Q: A tryptophan sits on a strand of this target, beside a helix bearing leucine and phenylalanine. The protein is a small monomeric GTPase from Chytridiomycota incertae sedis, and its designed partner is a 79-residue minibinder.

The target sequence: MVATTEAPANTSALEAKKVVVVGSASSGKSALVQRNKSSLKIWCCGGHERYRALLEQFFVGASAVILCFDMLSTQSFQELPFWYNEFKRNSPDALAIIVGTKSDDADSIKVPVQDALKQAKEWSVEFRAVSSKTGMNVTELFDHVMTNLP

The starting binder: SLNITPEEIREFFYDYKDQFLDTNDLSKKERKEFEKSFKEFMEDFEKLVKKNGGAKYVSEKQYEKYVKLFKKFVKKFLQ

This is the structural model for those sequences.
């Protein structure tokens, strides 16, 4: 039995405003972007400094950059400055937001919310905690991005 | 030395493809066009890899060629 649902006709994804989602390989960014219901064009990018020249292409024309880390992984949080610097180098006029994933597992949190808020304050960007597993705060994140694009 | 293997670059490109298709609601026609263009891009990439002669790590000159190829492909879909 085939479901008859198709997403409502929106602006083509190729014509939509571009959002880049970056972070370490383990940041949970893939699961986050899979929950996107907005008309935003999403470019999900993991990687390492050694891929820098390839990564530059992801930022071209970006209206927003989501800097992802896993709240269960101090390493993913410690890698955020690399991604922040790539954003600043390549698309400094884009809206930037720090997003902490896997926030639903409170007992396993390794990166306190206070550390993320401190980093966000230092960079003059917002911080949002989300859970791609439960969907908590994900719709709100993408709605916020949509309404605040430069 | 860049300490990047051709296999790691290939994985990077397939991760890009899979995530782009999973996160964007392309029409049937747009999806076909993207997948066709990606296939052609990967064929060109594999030709360059074969010319490399089996070295474990990609040289800086070869990496520049892969970057140029990827930039050209991405530019087509950045609009």

How do they meet?

A: Binder helices 1 and 3 cover the target's Trp43, Leu54 and Phe58, while the loop after helix 1 reaches the strand at target Lys41. All structures and binding effects here are computed, and confirming them would take experiments. Each variant is compared with its parent, the best binder up to that point.

Q: How does binding shift, if at all, with Glu64 to Leu?

A: It is predicted to stay about level, so the parent stays. Neither side chain at this helix 3 position makes steady contact with the target, although elsewhere binder Asn24 stops touching target Lys41.

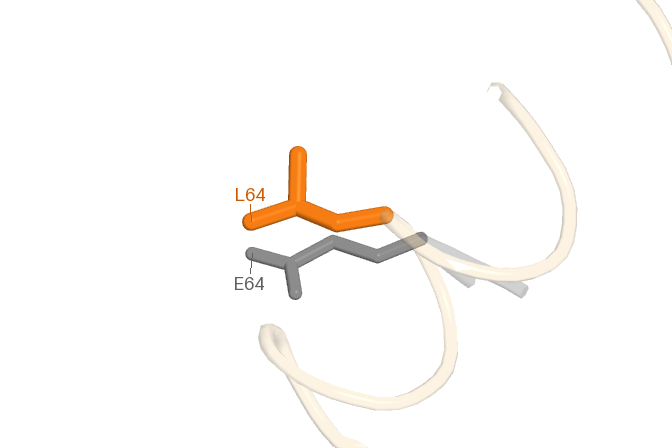
Glu64 to Leu, with the old side chain gray and the new one orange; target residues, blue in the close-ups, are too distant to appear here. Throughout, dashed lines are the polar contacts of just the one model drawn; the description keeps to bonds found in a majority of the models.

Q: Does Phe20 to Asp strengthen or weaken the complex?

A: It weakens the modelled complex and is dropped. In helix 1, Phe20 lies against target Leu14 and Trp43. A short, charged aspartate probably suits that nonpolar patch poorly, but the variant cannot be placed reliably, so its contacts are unknown.

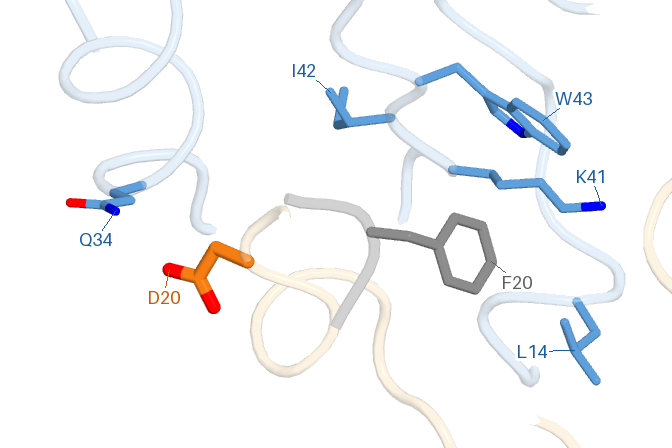
Phe20 to Asp, overlaid on the parent's pose, near target Leu14, Lys41 and Trp43.

Q: Does Asn24 to Glu leave binding intact?

A: Yes, and it improves predicted binding, making this the new parent. The loop asparagine hydrogen-bonds to the backbone of target Ile42; glutamate instead forms a salt bridge with target Lys41. The binder shifts, bringing its Ile9 against target Leu54 and its Gln19 against target Trp43. The charge pair and new packing seem to outweigh the hydrogen bonds lost.

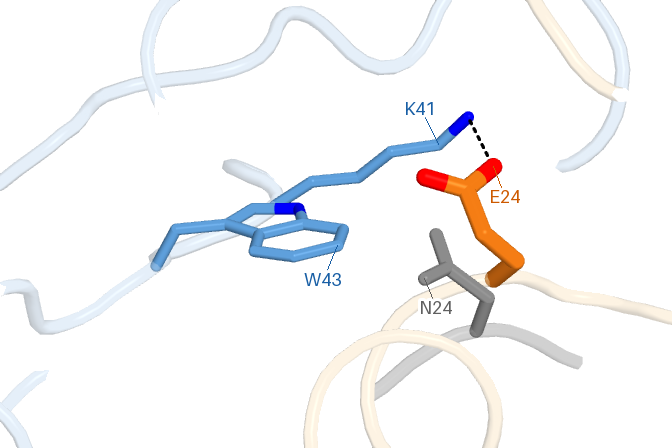
Asn24 to Glu, with the old binder overlaid on the new pose, beside target Lys41 and Trp43.

Q: Is the variant with Ile9 to Thr and Asp15 to Glu the better binder?

A: No, it is predicted worse, and neither is kept. Both lie in helix 1. Threonine only grazes target Leu54, where isoleucine rests against it, and glutamate loses aspartate's faint contact with target Phe58. Reduced nonpolar packing is a plausible cause, though the substitutions are not separated.

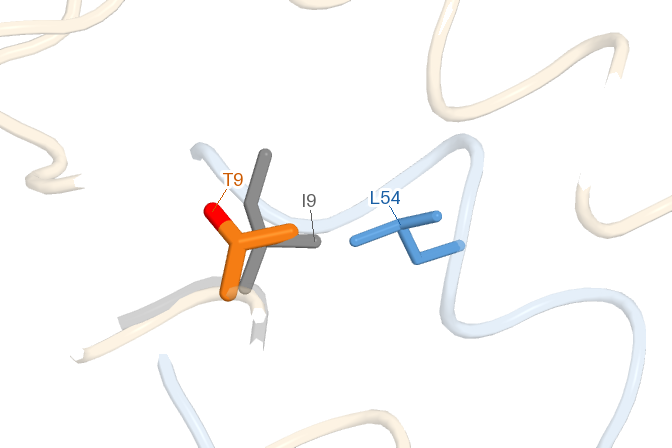
Ile9 to Thr beside target Leu54.

Q: How would binding shift if the binder took on Val67 to Ala?

A: It is expected to strengthen, and this becomes the parent. Valine in helix 3 touches target Ala53 and Leu54, while alanine touches only Ala53. Meanwhile, binder Tyr63 gains packing with target Tyr51 and a hydrogen bond to the Ala53 backbone, suggesting that a smaller side chain lets the helix settle closer.

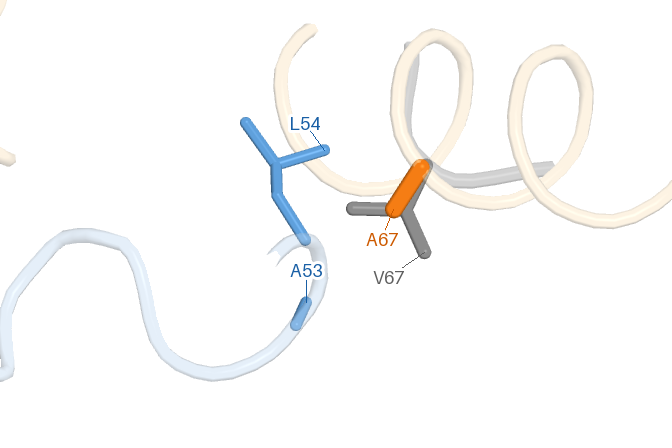
Val67 to Ala facing target Ala53 and Leu54.

Q: Which way does binding move, if at all, with Ile4 to Val plus Phe70 to Tyr?

A: Sharply downward in the prediction, so the parent stands. Valine in the opening loop keeps target Tyr51 and adds Arg50. Tyrosine in helix 3 still meets target Leu54 and Gln57, but binder Tyr16 loses Gln57. These modest changes do not explain so large a fall or single out either substitution.

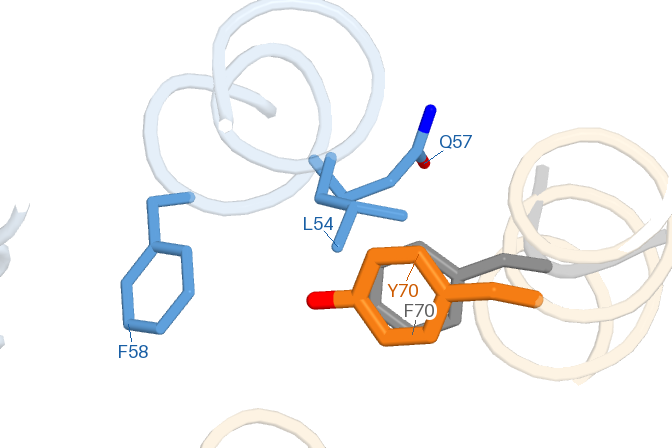
Phe70 to Tyr among target Leu54, Gln57 and Phe58.

Q: Does Lys71 to Met make the complex stronger or weaker?

A: Weaker, as computed, so lysine stays. Both side chains reach from helix 3 to lie along target Gln57, and the contacts leave the difference unexplained.

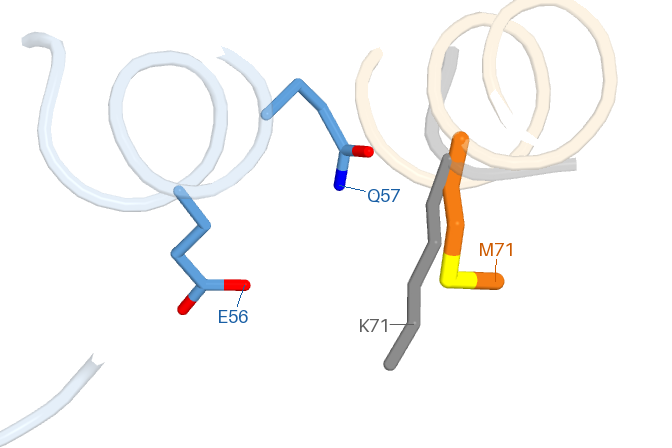
Lys71 to Met near target Glu56 and Gln57.

Q: Does binding hold up on returning Glu24 to Asn?

A: No, predicted binding is impaired, and glutamate remains. The binder shifts and recovers the hydrogen bond to the backbone of target Ile42, but gives up the salt bridge with target Lys41. That supports the charge pair as the more useful interaction.

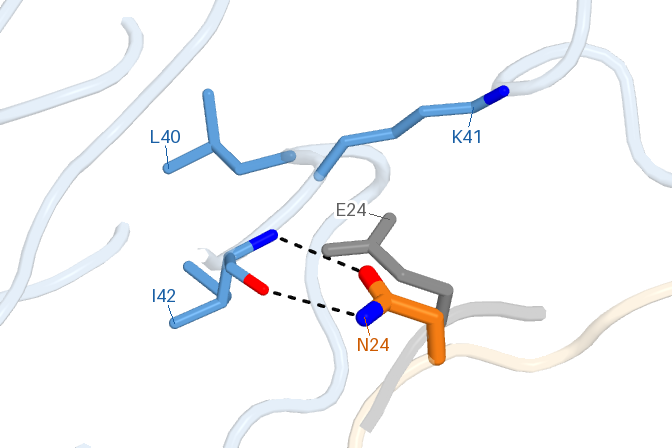
Glu24 to Asn, with the old binder overlaid on the new pose, beside target Leu40, Lys41 and Ile42.

Q: Do Phe12 to Trp and Glu24 to Gly make a better binder?

A: No, it is predicted far worse and is set aside. Tryptophan in helix 1 meets the same target residues as phenylalanine: Tyr51, Leu54, Leu55 and Phe58. Glycine loses the salt bridge to target Lys41, and the binder moves. Extra bulk, the missing charge or a looser loop could each contribute.

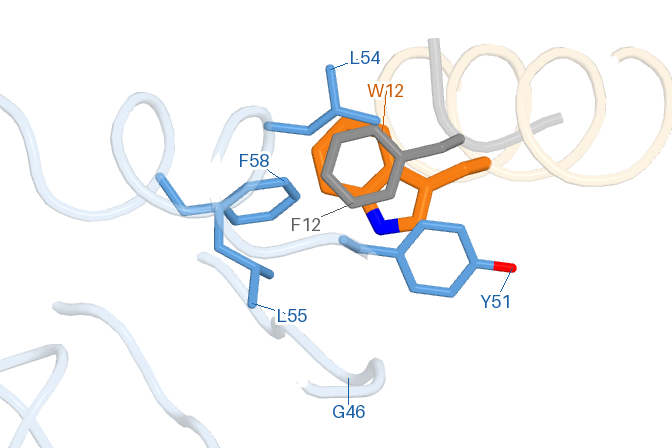
Phe12 to Trp among target Tyr51, Leu54, Leu55 and Phe58.

Q: What would happen to binding with Asp15 to Leu and Lys71 to Leu?

A: It is expected to weaken greatly, so neither carries forward. Binder Leu15 makes fuller contact with target Phe58 than aspartate does, but Leu71 hardly reaches target Gln57, and binder Ala67 leaves target Ala53. Looser contact along helix 3 may outweigh the added packing.

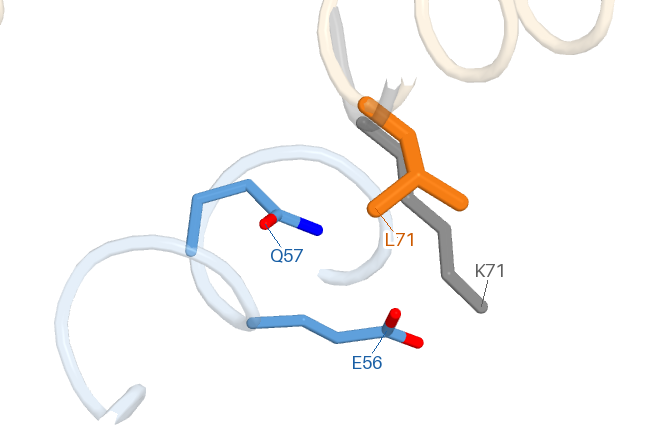
Lys71 to Leu near target Glu56 and Gln57.

Q: How does binding respond, if at all, to Tyr16 to Pro?

A: Predicted binding drops steeply, and the parent is unchanged. Tyrosine spans target Trp43, Gln57 and Phe58, whereas the proline variant has no dependable placement. Proline removes the aromatic ring and lacks the backbone NH used in helical hydrogen bonding, so it may also distort helix 1.

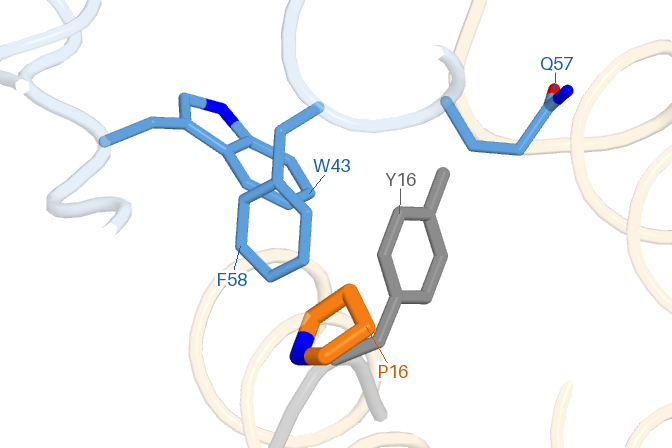
Tyr16 to Pro, overlaid on the parent's pose, near target Trp43, Gln57 and Phe58.

Q: Does Ala67 to Leu strengthen or weaken the complex?

A: It greatly weakens the modelled complex, so alanine stays. Leucine reaches target Leu54 as well as Ala53, but binder Tyr63 loses its packing with target Tyr51 and its hydrogen bonds to the Tyr51 and Ala53 backbones. Together with the valine comparison, this suggests that bulk here keeps Tyr63 from seating.

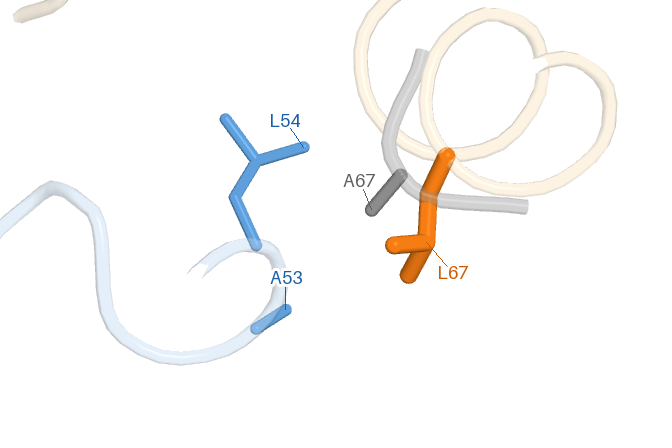
Ala67 to Leu facing target Ala53 and Leu54.

Q: Do Phe20 to Lys and Leu78 to Gln leave binding intact?

A: Yes, and the pair is predicted to improve it, so both enter the parent. Lysine still lies against target Trp43, and glutamine, in the final loop, still touches target Val60. Binder Glu24 gains a hydrogen bond to Trp43, and binder Tyr63 gains one to the backbone of target Leu54. Lysine's long, positively charged side chain may suit an aromatic ring better than the earlier aspartate, but neither substitution can be credited alone.

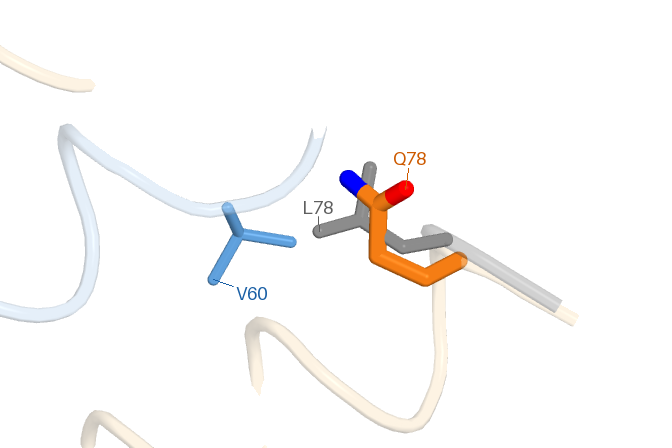
Leu78 to Gln beside target Val60.

Q: Is the variant with Phe12 to Tyr and Phe70 to Ala predicted to bind better?

A: No, it is predicted far worse and is discarded. Tyrosine keeps phenylalanine's contacts, adding target Tyr51 and a hydrogen bond to the backbone of target Gly46. Alanine loses target Leu54 and only brushes Gln57. Removing that ring may leave a gap, although the tyrosine could also be at fault.

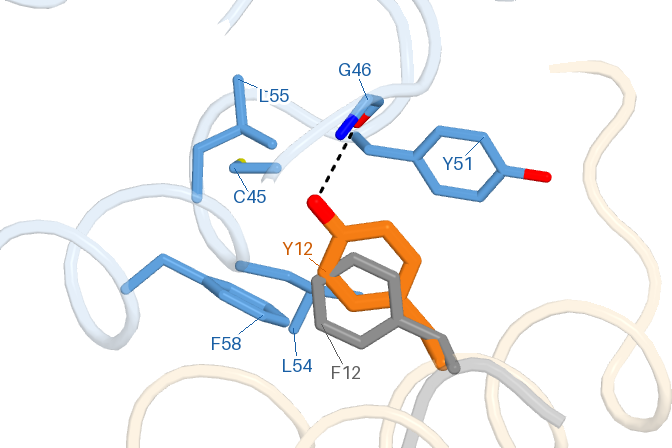
Phe12 to Tyr among target Gly46, Tyr51, Leu54 and Phe58.

Q: How would binding shift with Tyr16 to Val?

A: It is expected to weaken markedly, so tyrosine stays. Valine keeps target Phe58 but loses Trp43. The binder shifts, pulling its Ile9 off target Leu54 and its Gln19 off Trp43. As with proline, a short side chain seems unable to replace the ring.

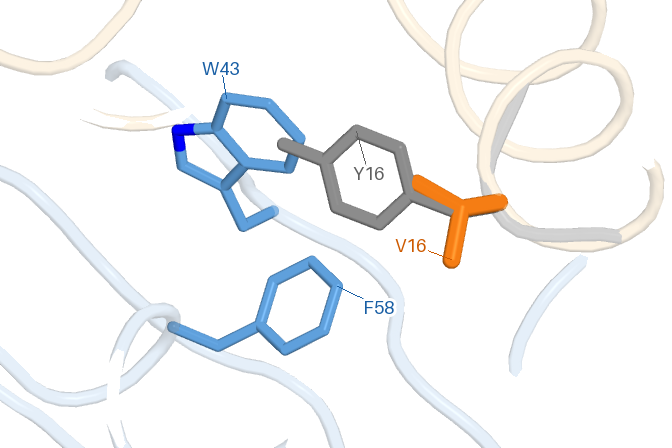
Tyr16 to Val, with the old binder overlaid on the new pose, near target Trp43 and Phe58.

Q: Does binding shift at all with Glu8 to His?

A: It shifts far downward in the prediction, and glutamate is retained. In the parent this helix 1 residue only skims target Tyr51, and the variant gives no trustworthy pose, so the contacts explain little. Glu8 pairs with target Arg50 in the starting design, which hints that its negative charge matters.

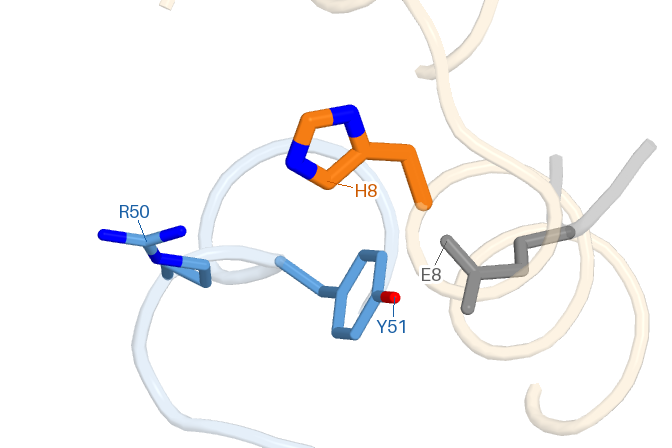
Glu8 to His, overlaid on the parent's pose, near target Arg50 and Tyr51.

Q: Does Phe12 to Ile strengthen or weaken the complex?

A: It greatly strengthens the modelled complex and becomes the parent. Isoleucine keeps target Leu54 and Phe58 and trades Leu55 for Tyr51. Binder Glu8 now hydrogen-bonds to that tyrosine and binder Asp15 rests on Phe58, although binder Tyr63 loses some contacts. A compact, branched side chain may let helix 1 fit more snugly.

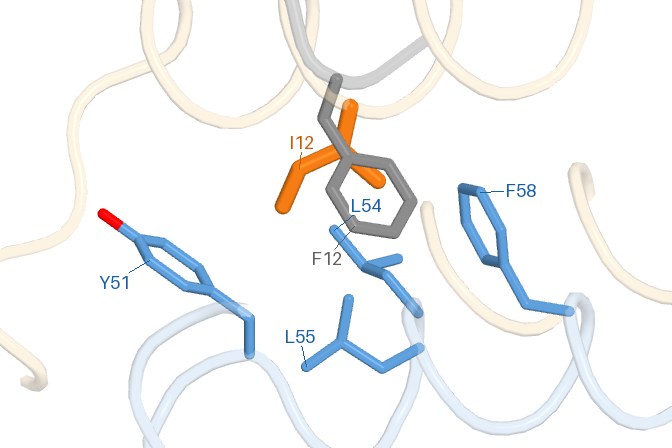
Phe12 to Ile among target Tyr51, Leu54, Leu55 and Phe58.

Q: Does Phe70 to Glu leave binding intact?

A: No, it severely impairs predicted binding and is dropped. Phenylalanine covers target Leu54 and Gln57. Glutamate meets target Ala53 and Leu54 and hydrogen-bonds to the latter's backbone, while binder Glu8 loses target Tyr51 and binder Ile9 loses Leu54. Placing a charge on this nonpolar patch probably costs more than the hydrogen bond returns.

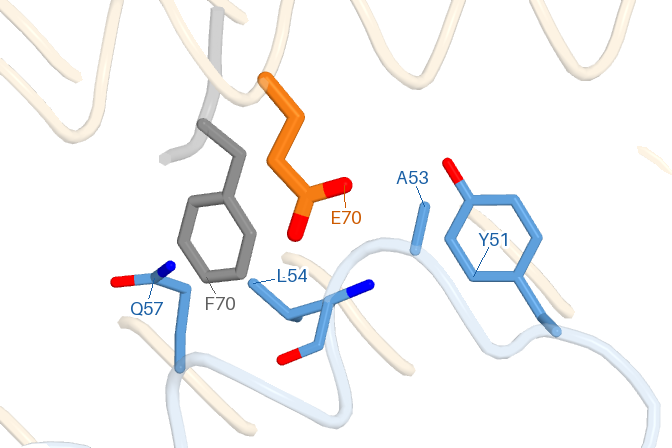
Phe70 to Glu near target Tyr51, Ala53, Leu54 and Gln57.

Q: Is the Tyr16 to Trp variant the better binder?

A: No, it is predicted comparable, so the parent stays. Tryptophan keeps target Trp43 and Phe58 and adds packing and a backbone hydrogen bond at target Gln57. However, binder Phe13 loses target Leu54 and binder Glu24 loses Trp43, so gains and losses may cancel.

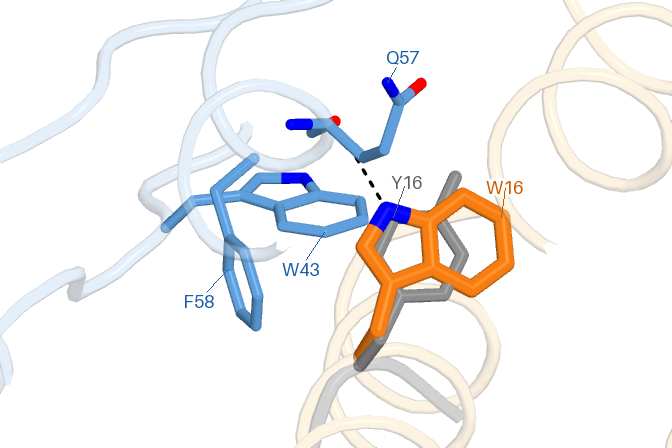
Tyr16 to Trp among target Trp43, Gln57 and Phe58.

Q: Which design comes out best overall?

A: The one carrying Phe12 to Ile, Phe20 to Lys, Asn24 to Glu, Val67 to Ala and Leu78 to Gln. It is predicted to bind far better than the start, with a confidently modelled interface.

Its sequence: SLNITPEEIREIFYDYKDQKLDTEDLSKKERKEFEKSFKEFMEDFEKLVKKNGGAKYVSEKQYEKYAKLFKKFVKKFQQ

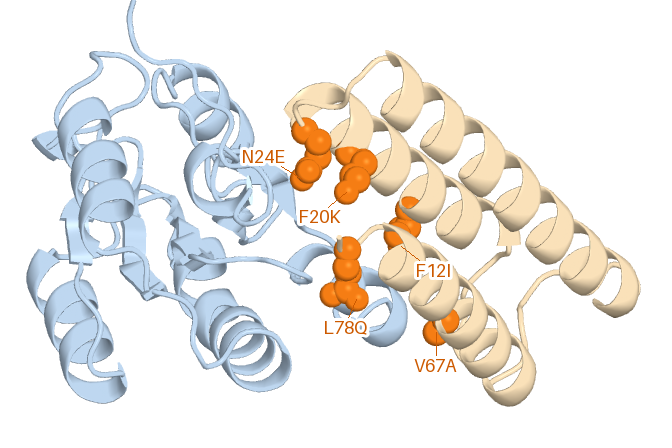
The final complex, with the target pale blue, the binder pale orange and side chains that differ from the start as orange spheres.

Q: What does this target want from a binder?

A: The predictions favor well-fitted nonpolar cover over the target's Tyr51, Leu54, Phe58 and Trp43. On binder helix 1, that means isoleucine rather than phenylalanine at 12, supported by Ile9 and Phe13, and a large aromatic at 16, either tyrosine or tryptophan. On helix 3, they favor phenylalanine at 70, lysine at 71 and a small alanine at 67, which seems to leave Tyr63 room to reach the target backbone.

Around that core, they favor glutamates at binder positions 8 and 24, opposite target Arg50 and Lys41. Binder Lys20 and Gln78 are supported only as a pair.

They argue against proline or valine at binder position 16, histidine at 8, bulk at 67, and acidic side chains at 20 or 70. An added contact is not enough by itself, since several variants gain one locally while losing others and are predicted to bind worse.